# Sequence changes in a minibinder against a DUF2004 domain-containing protein

The target is a DUF2004 domain-containing protein from Gammaproteobacteria, or possibly one domain of it.

Target sequence: MNISPFGKVDPENVKEYYDGNIKVGDENIEIDLNFESESISENLLVSVVNLIAQIKEFADIAWKAVSHDWDLDEESETARFYLQHHLEEFDEDEIIKLFGTTEIDKQTFIDALSLVRIGLYPEDEDMFAVFDIQFSQELTDYLMSVSLNQSGQVTGISFES

Starting binder sequence: MSASSNLEMVPIPRPRTFALISPEGDYYVIVQKSGQKLKLRVYDGETDELLGTEVVEFKPGDYPPSEEEIKELASELLEEVRRR

A model of the two together, with the target as the first chain:
Amino acid sequence: MNISPFGKVDPENVKEYYDGNIKVGDENIEIDLNFESESISENLLVSVVNLIAQIKEFADIAWKAVSHDWDLDEESETARFYLQHHLEEFDEDEIIKLFGTTEIDKQTFIDALSLVRIGLYPEDEDMFAVFDIQFSQELTDYLMSVSLNQSGQVTGISFES
Amino acid sequence: MSASSNLEMVPIPRPRTFALISPEGDYYVIVQKSGQKLKLRVYDGETDELLGTEVVEFKPGDYPPSEEEIKELASELLEEVRRR
């Protein structure tokens, strides 16, 4: 089966890893496809194709998940911690380079983020699609990862490195 | 000597995935980080047979685990597999 942007994916003999690039809105985003098994069902590949066809909608859900997590304030699992981690680790010059300001509100936080990778793990129901969102890669290797199932439901958001 | 100190971490060219290899090469553990969980899979070093799995869930304050903590978890799984 030919799956843009990955090329030919043979369900009877899958590779562990495929990569490519996909357009999400106006941005060109790195995307990868991951398998644990040596063979998979054709239905699973159809699910991958269906998700790719909806990639902008899934990305929008991932961005809303970050925004929502921030709004939980003291109950934030990830977004507030991600910001606080960087504020504790960076000097003032790095903060200004990253945010353009030393006063960080929600809009400033969100504006400093970019979607940098989409990972597809079709054998994992809870992590079918993963959206890696981070501050500038020049300044940090830490990211927020939003996990979605194939139905577009958010199953988790985590701090990753 | 601690079993966790004997495991060697080997990078895998895939995001958030790596291997821990026993000193004799008789086992390896594939570790995948996933949304405040670790999935560990133990394989026979000669046959590549899957011998065991473990999923470890973390509280937000305990995630991500350190390399040493990951090695300890993998060593515990290896000991469990060896007793079977």
């Amino acid at each position: 089966m030919n799956i843009s942007p990955f090329g030919k994916v043979d369900p009877e003999n899958v590779k562990e890893y495929y990569d490519g690039n996909i357009k999400v809105g106006d941005e060109n985003i790195e995307i990868d496809l991951n398998f644990e098994s040596e063979s998979i069902s054709e239905n699973l590949l159809v699910s991958v194709v269906n998700l790719i066809a909806q990639i902008k909608e899934f990305a929008d859900i991932a961005w809303k998940a970050v925004s929502h997590d921030w709004d939980l304030d003291e109950e934030s699992e990830t977004a507030r911690f991600y910001l606080q981690h960087h504020l504790e680790e960076f000097d003032e010059d790095e903060i200004i380079k990253l945010f353009g300001t030393t006063e960080i509100d929600k809009q400033t936080f969100i504006d400093a983020l970019s979607l940098v990778r989409i990972g597809l793990y079709p054998e994992d129901e809870d992590m079918f699609a993963v959206f890696d969102i981070q501050f500038s890669q020049e300044l940090t290797d830490y990211l927020m990862s939003v996990s979605l199932n194939q139905s577009g439901q958010v199953t988790g958001i985590s701090f990753e490195s | 000597m601690s079993a966790s100190s004997n495991l060697e971490m080997v990078p895998i060219p895939r995001p958030r995935t790596f291997a821990l290899i026993s000193p004799e090469g008789d086992y390896y553990v594939i570790v995948q980080k996933s949304g405040q969980k670790l999935k560990l899979r133990v394989y026979d070093g000669e046959t590549d047979e899957l011998l065991g799995t473990e999923v470890v869930e973390f509280k937000p304050g305990d995630y991500p685990p350190s390399e040493e903590e990951i090695k300890e978890l993998a060593s515990e799984l290896l000991e469990e597999v060896r007793r079977r």

All structures, and the effect of every swap, are inferred from a model's predictions rather than measured.

(1) Swapping arginine 14 to alanine, in a binder loop, is predicted to diminish binding. The model cannot place either this design or the starting one reliably on the target, so no contact explains the cost of removing the long, positive side chain. The starting design remains the incumbent, the best design so far.

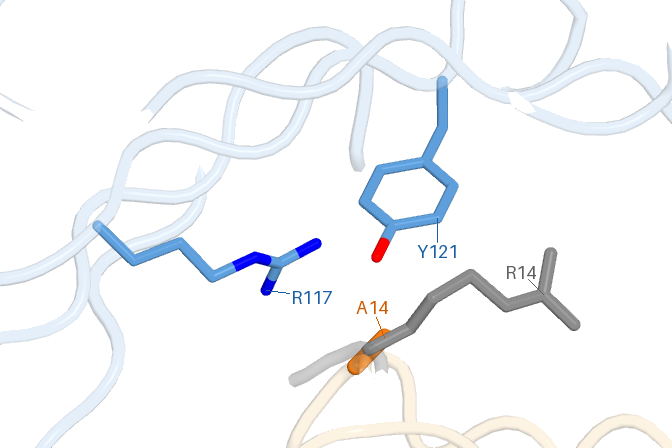
Arginine 14 (gray) to alanine (orange), with target Arg117 and Tyr121 (blue) and the old binder laid onto the new pose. The close-ups each come from a single predicted structure, whose polar contacts are dashed; the description keeps to bonds found in a majority of the models.

(2) A design that changes arginine 14 to methionine is also less likely to bind, by the model. Methionine keeps much of arginine's length without its charge, which hints that length alone is not enough, although the pose is again too uncertain to interpret. Arg14 stays.

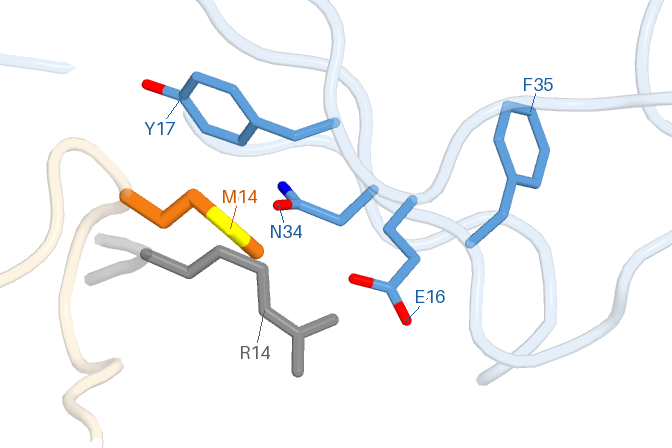
Arginine 14 to methionine, with target Glu16, Tyr17, Asn34 and Phe35.

(3) Two loop swaps, arginine 14 to tyrosine and proline 15 to tryptophan, are together predicted to be deleterious. The aromatic pair yields no dependable pose, and the effects of the two swaps cannot be separated. Neither is kept.

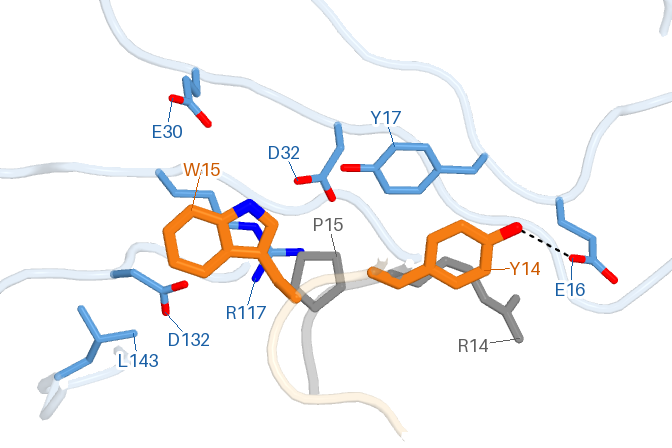
Arginine 14 to tyrosine and proline 15 to tryptophan, with target residues including Glu16, Tyr17, Glu30 and Arg117.

(4) Changing proline 60 to lysine, in another loop, is predicted to boost binding. The binder now takes up a definite position, with Lys60 lying against target Glu77. A flexible, positive side chain plausibly suits this acidic neighbor, and losing proline may also free the loop's backbone. This design becomes the incumbent.

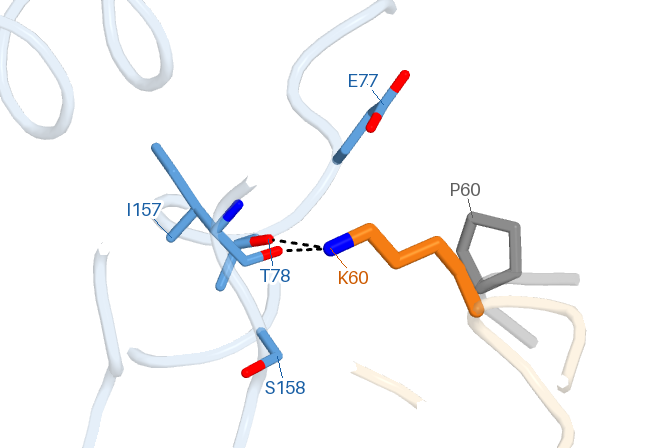
Proline 60 to lysine, with target Glu77, Thr78, Ile157 and Ser158.

(5) The swap of lysine 39 to arginine, in the binder's fourth strand, is predicted to be beneficial. Lys39 forms a salt bridge with target Asp124; Arg39 keeps it, adds another to target Glu36 and rests against target Tyr121. Arginine's broad, flat guanidinium group seems well suited to spanning carboxylates beside an aromatic ring. Elsewhere, binder Gln32 gains a hydrogen bond to Tyr121 and binder Gln36 meets target Ser158, while binder Ser34 loses its packing with target Met127. Arg39 is carried forward.

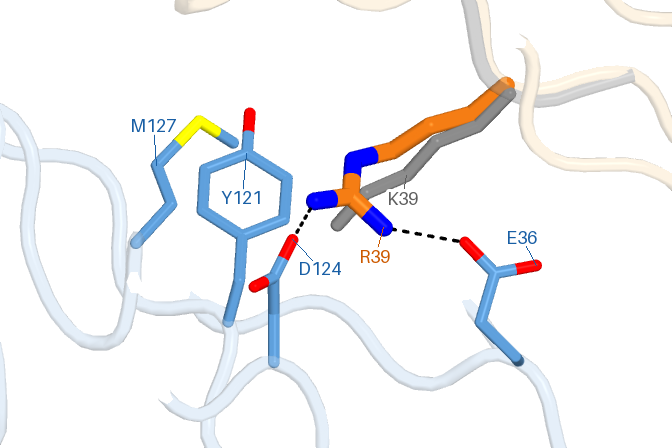
Lysine 39 to arginine, with target Glu36, Tyr121, Asp124 and Met127 and the old binder laid onto the new pose.

(6) With glutamate 57 changed to threonine in the fifth strand, the design is more likely to bind, by the model. Glu57 sits close to target Asp126, setting one negative charge beside another, whereas Thr57 makes no lasting contact with the target. The gain therefore probably comes from relieving repulsion. Thr57 joins the incumbent.

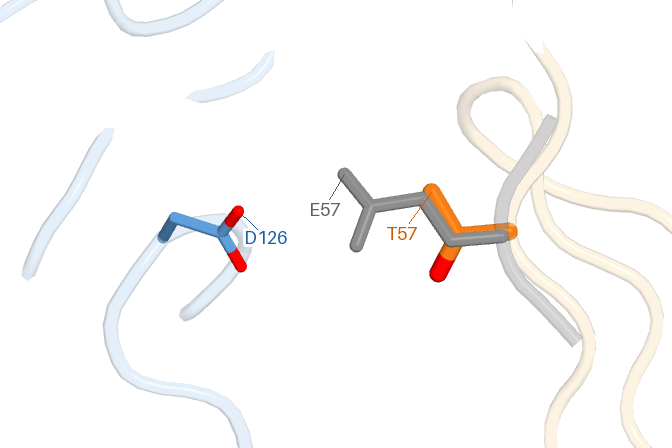
Glutamate 57 to threonine, with target Asp126.

(7) Serine 34 to alanine, in the third strand, is predicted to diminish binding. Ser34 only grazes target Arg117, Tyr121, Met127, Val130, Ser145 and Glu160. Ala34 settles against Tyr121, and binder Lys60 gains a salt bridge with target Glu77, so the contacts do not explain the decline. The hydroxyl may simply suit this partly polar patch better. Ser34 is retained.

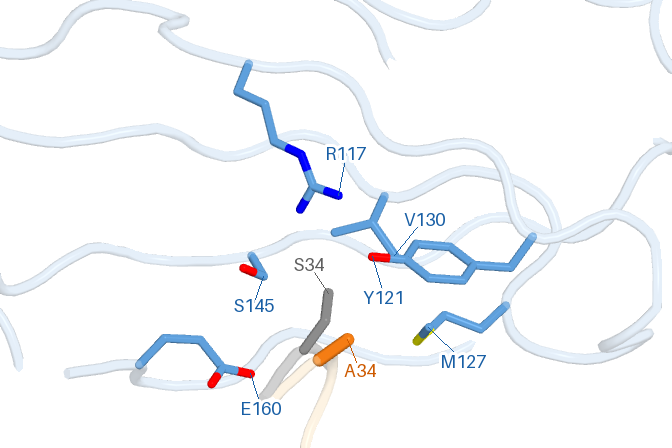
Serine 34 to alanine, with target Arg117, Tyr121, Met127, Val130, Ser145 and Glu160.

(8) Changing arginine 14 to glutamate is predicted to be strongly deleterious. In the incumbent, this loop arginine forms a salt bridge with target Glu16 and leans on target Tyr17. Glutamate would bring a like charge up to Glu16, and the model no longer finds a reliable pose. Together with the earlier uncharged replacements, this suggests that the position needs its positive charge. The swap is discarded.

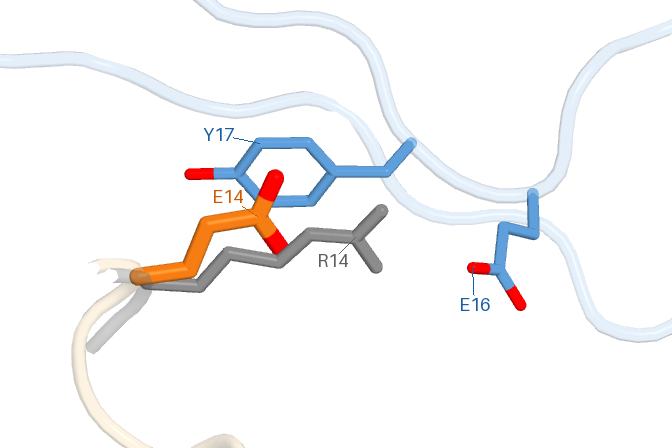
Arginine 14 to glutamate, with target Glu16 and Tyr17 and the variant laid onto the earlier design's pose.

(9) The loop swap of proline 64 to methionine leaves the design far less likely to bind, by the model. Pro64 makes only glancing contact with target Phe159 and Ser161, too little to explain why the binder's placement becomes uncertain without it. Its rigid ring may hold the loop in a useful shape. The incumbent stands.

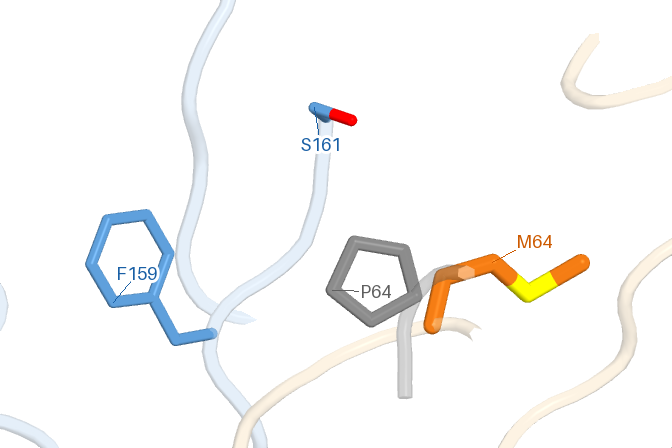
Proline 64 to methionine, with target Phe159 and Ser161.

(10) Leucine 50 to glutamine and lysine 60 to phenylalanine, both in loops, are jointly predicted to diminish binding sharply. In the incumbent, Leu50 touches target Glu38, while Lys60 lies along target Glu77 and hydrogen bonds to target Thr78 and the backbone of target Ile157. The new design has no trustworthy pose. A phenylalanine side chain cannot make those hydrogen bonds, which is a plausible cause, but Gln50 may share the responsibility. Both swaps are dropped.

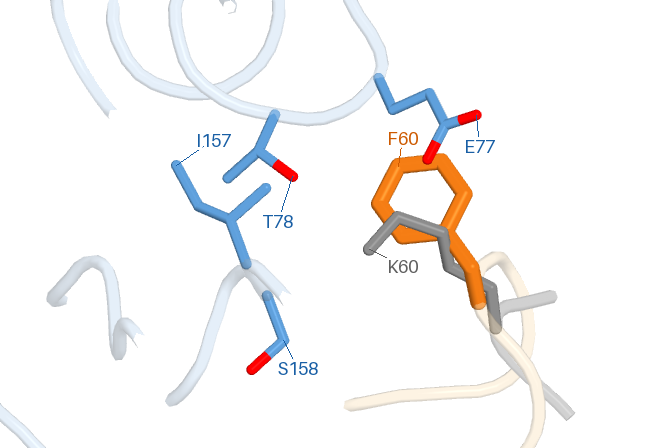
Lysine 60 to phenylalanine, with target Glu77, Thr78, Ile157 and Ser158.

(11) Swapping glutamine 36 to asparagine, in the loop before the fourth strand, is predicted to be highly deleterious. Gln36 rests on target Ser158, and its backbone hydrogen bonds to target Glu160. Asparagine keeps the amide and is only one methylene shorter, yet the pose becomes unreliable. The shorter reach, or asparagine's different backbone preferences, may disturb the loop. Gln36 stays.

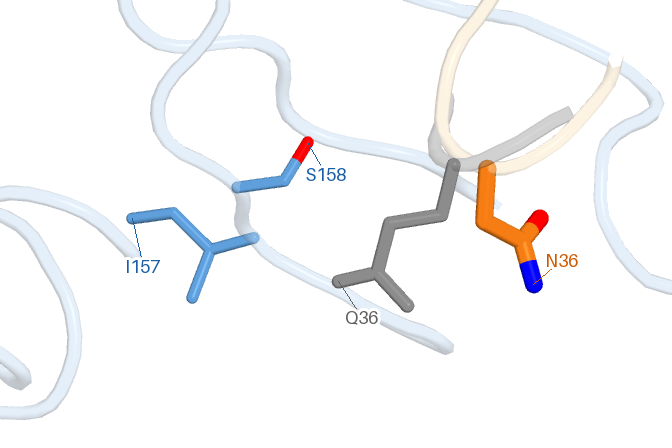
Glutamine 36 to asparagine, with target Ile157 and Ser158.

(12) Leucine 50 to arginine is predicted to boost binding. This loop position trades its contact with target Glu38 for a hydrogen bond to the backbone of target Glu36. Binder Arg41 meanwhile exchanges its own bond to that backbone for a salt bridge with Glu36, and binder Arg16 loses its packing against target Glu160. A positive hydrogen bond donor appears to fit this acidic target loop better than a hydrocarbon side chain. The design is the new incumbent.

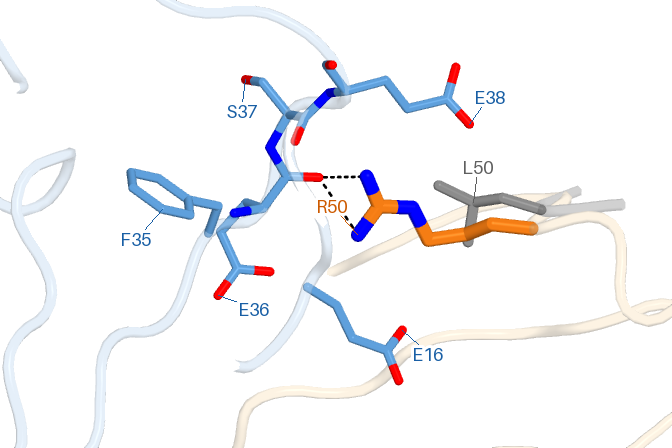
Leucine 50 to arginine, with target Glu16, Phe35, Glu36, Ser37 and Glu38.

(13) A design combining glutamine 32 to leucine, in the third strand, with tyrosine 63 to methionine, in a loop, is much less likely to bind, by the model. Leu32 still touches target Tyr121 but lacks glutamine's hydrogen bond to it. Tyr63 lies against target Glu160 and hydrogen bonds to it, whereas Met63 meets target His85, Tyr142 and Phe159. Binder Arg16 leaves the backbone of target Ser161 for a salt bridge with target Asp132, close to the like charge of target Arg117. Binder Ser34 also loses a hydrogen bond to Arg117, and binder Arg39 its contact with Tyr121. The new nonpolar contacts apparently cannot replace the polar network, although neither swap can be singled out. Neither is kept.

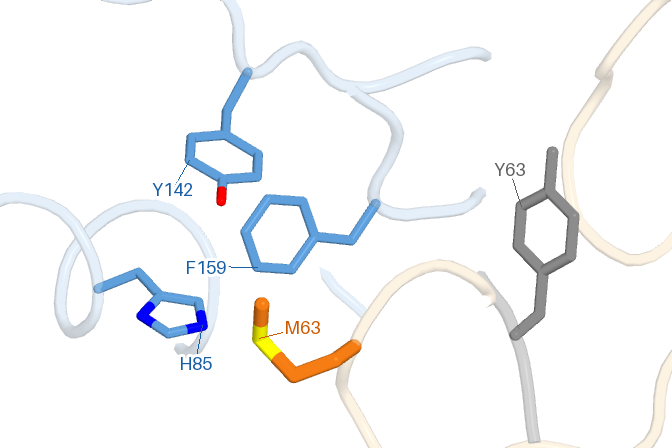
Tyrosine 63 to methionine, with target His85, Tyr142 and Phe159 and the old binder laid onto the new pose.

(14) Proline 15 to lysine, in a loop, and valine 55 to isoleucine, in the fifth strand, are together predicted to be beneficial. Pro15 simply rests against target Arg117. Lys15 keeps that contact, lies along target Glu30 in a salt bridge, and makes a backbone hydrogen bond to target Tyr17, possibly through the amide hydrogen that proline lacks. Ile55 touches target Glu36 just as valine does. The contacts point toward Lys15, but this design does not isolate it. Both swaps enter the incumbent.

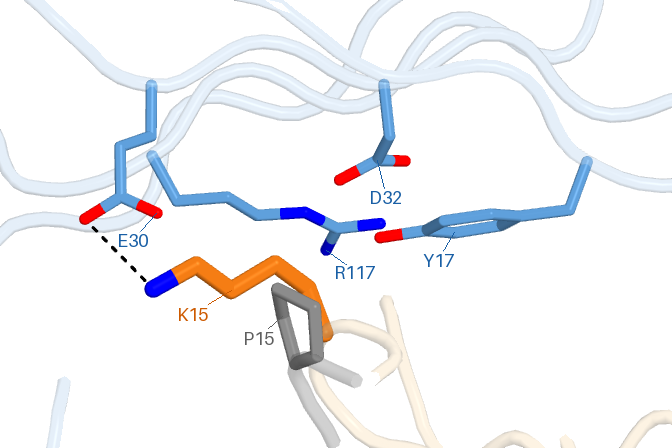
Proline 15 to lysine, with target Tyr17, Glu30, Asp32 and Arg117.

(15) Returning lysine 15 to proline while changing arginine 84 to glutamine is predicted to diminish binding. Pro15 keeps the contact with target Arg117 but loses those with target Tyr17 and Glu30. Position 84, at the binder's C-terminus, has no persistent contact in either form. Since Ile55 is still present, the result supports a role for Lys15, though an effect of Gln84 cannot be excluded. The incumbent is unchanged.

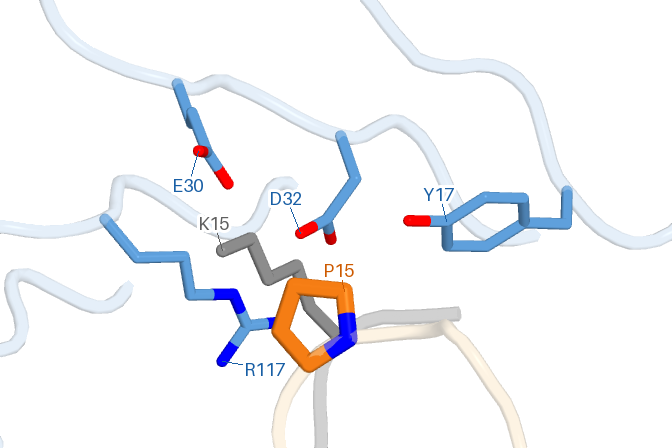
Lysine 15 to proline, with target Tyr17, Glu30, Asp32 and Arg117.

(16) The swap of arginine 39 to glutamate, in the fourth strand, is predicted to be severely deleterious. The salt bridges to target Glu36 and Asp124 disappear, as does the contact with target Tyr121, and Glu39 sits against the like charge of Glu36. Among other shifts, binder Gln32 loses its hydrogen bond to Tyr121, and binder Arg16 leaves the backbone of target Ser161 and approaches target Arg117. Reversing this one charge seems to unsettle much of the interface. Arg39 is retained.

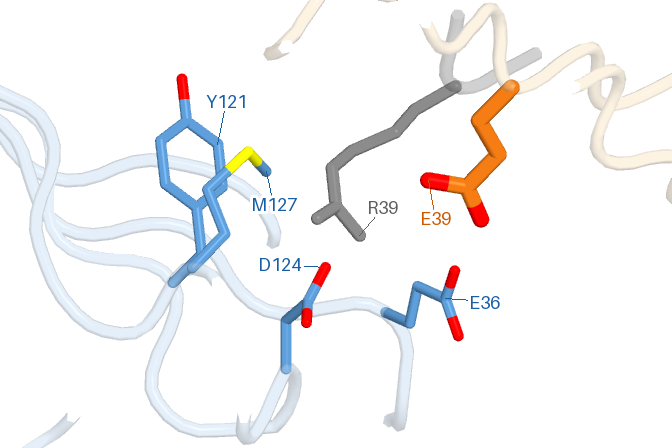
Arginine 39 to glutamate, with target Glu36, Tyr121, Asp124 and Met127.

(17) Tyrosine 43 to lysine, further along the same strand, is predicted to be roughly neutral. A hydrogen bond to target Glu16 becomes a salt bridge with the same residue. Binder Arg14 already pairs with Glu16, so another positive charge may add little. The incumbent keeps Tyr43.

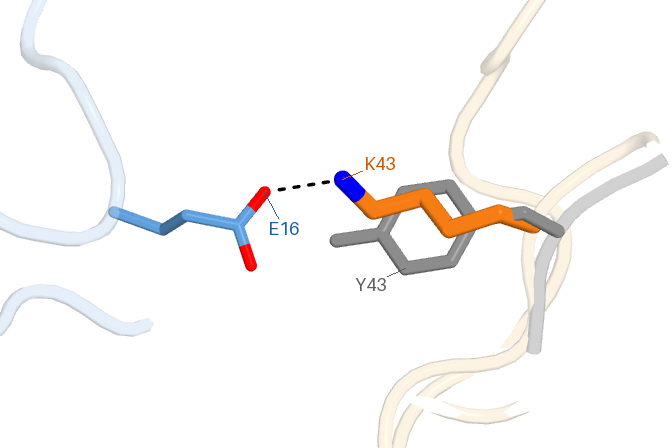
Tyrosine 43 to lysine, with target Glu16.

(18) Changing lysine 33 to histidine, in the third strand, makes the design less likely to bind, by the model. Lys33 hydrogen bonds to both the side chain and the backbone of target Ser161, while His33 only brushes that residue and target Glu160. Binder Tyr63 also loses its hydrogen bond to Glu160, and binder Arg16 comes near the positive target Arg117. Histidine, shorter and mostly uncharged, probably cannot match lysine's reach. Lys33 stays.

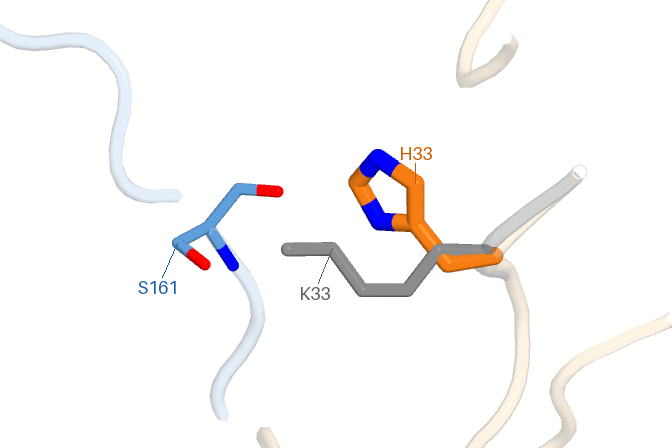
Lysine 33 to histidine, with target Ser161.

The best design overall is design 14. It carries proline 15 to lysine, lysine 39 to arginine, leucine 50 to arginine, valine 55 to isoleucine, glutamate 57 to threonine and proline 60 to lysine. By the model, it is far more likely to bind than the starting design, and its interface is predicted with confidence.

Final binder sequence: MSASSNLEMVPIPRKRTFALISPEGDYYVIVQKSGQKLRLRVYDGETDERLGTEIVTFKKGDYPPSEEEIKELASELLEEVRRR

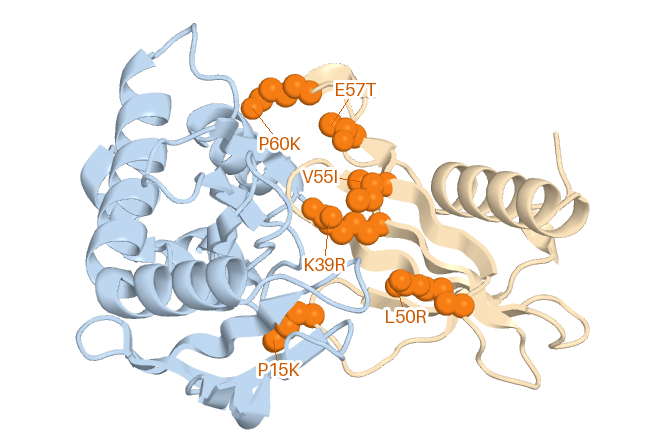
The whole final complex, with the target pale blue, the binder pale orange and the side chains that differ from the start as orange spheres.

The predictions favor a binder that meets this largely acidic surface with long, positive side chains. Binder Arg14 pairs with target Glu16, Arg39 with target Glu36 and Asp124, Lys60 with target Glu77, and Lys15 with target Glu30, though Lys15 is never tested alone. Binder Arg50 and Lys33 donate hydrogen bonds to the target's backbone. Binder Arg16, Lys37 and Arg41 add salt bridges in the final model, but no swap tests them.

Around these charges, the predictions favor keeping the binder's small, polar Ser34, the longer amide of Gln36 and the ring of Pro64, along with the hydrogen-bonding Gln32 and Tyr63, which are tested only as a pair. Position 43 accepts either tyrosine or lysine. The predictions disfavor acidic side chains at binder positions 14, 39 and 57, which face the target's carboxylates, and they generally disfavor trading a hydrogen bond or salt bridge for nonpolar contact.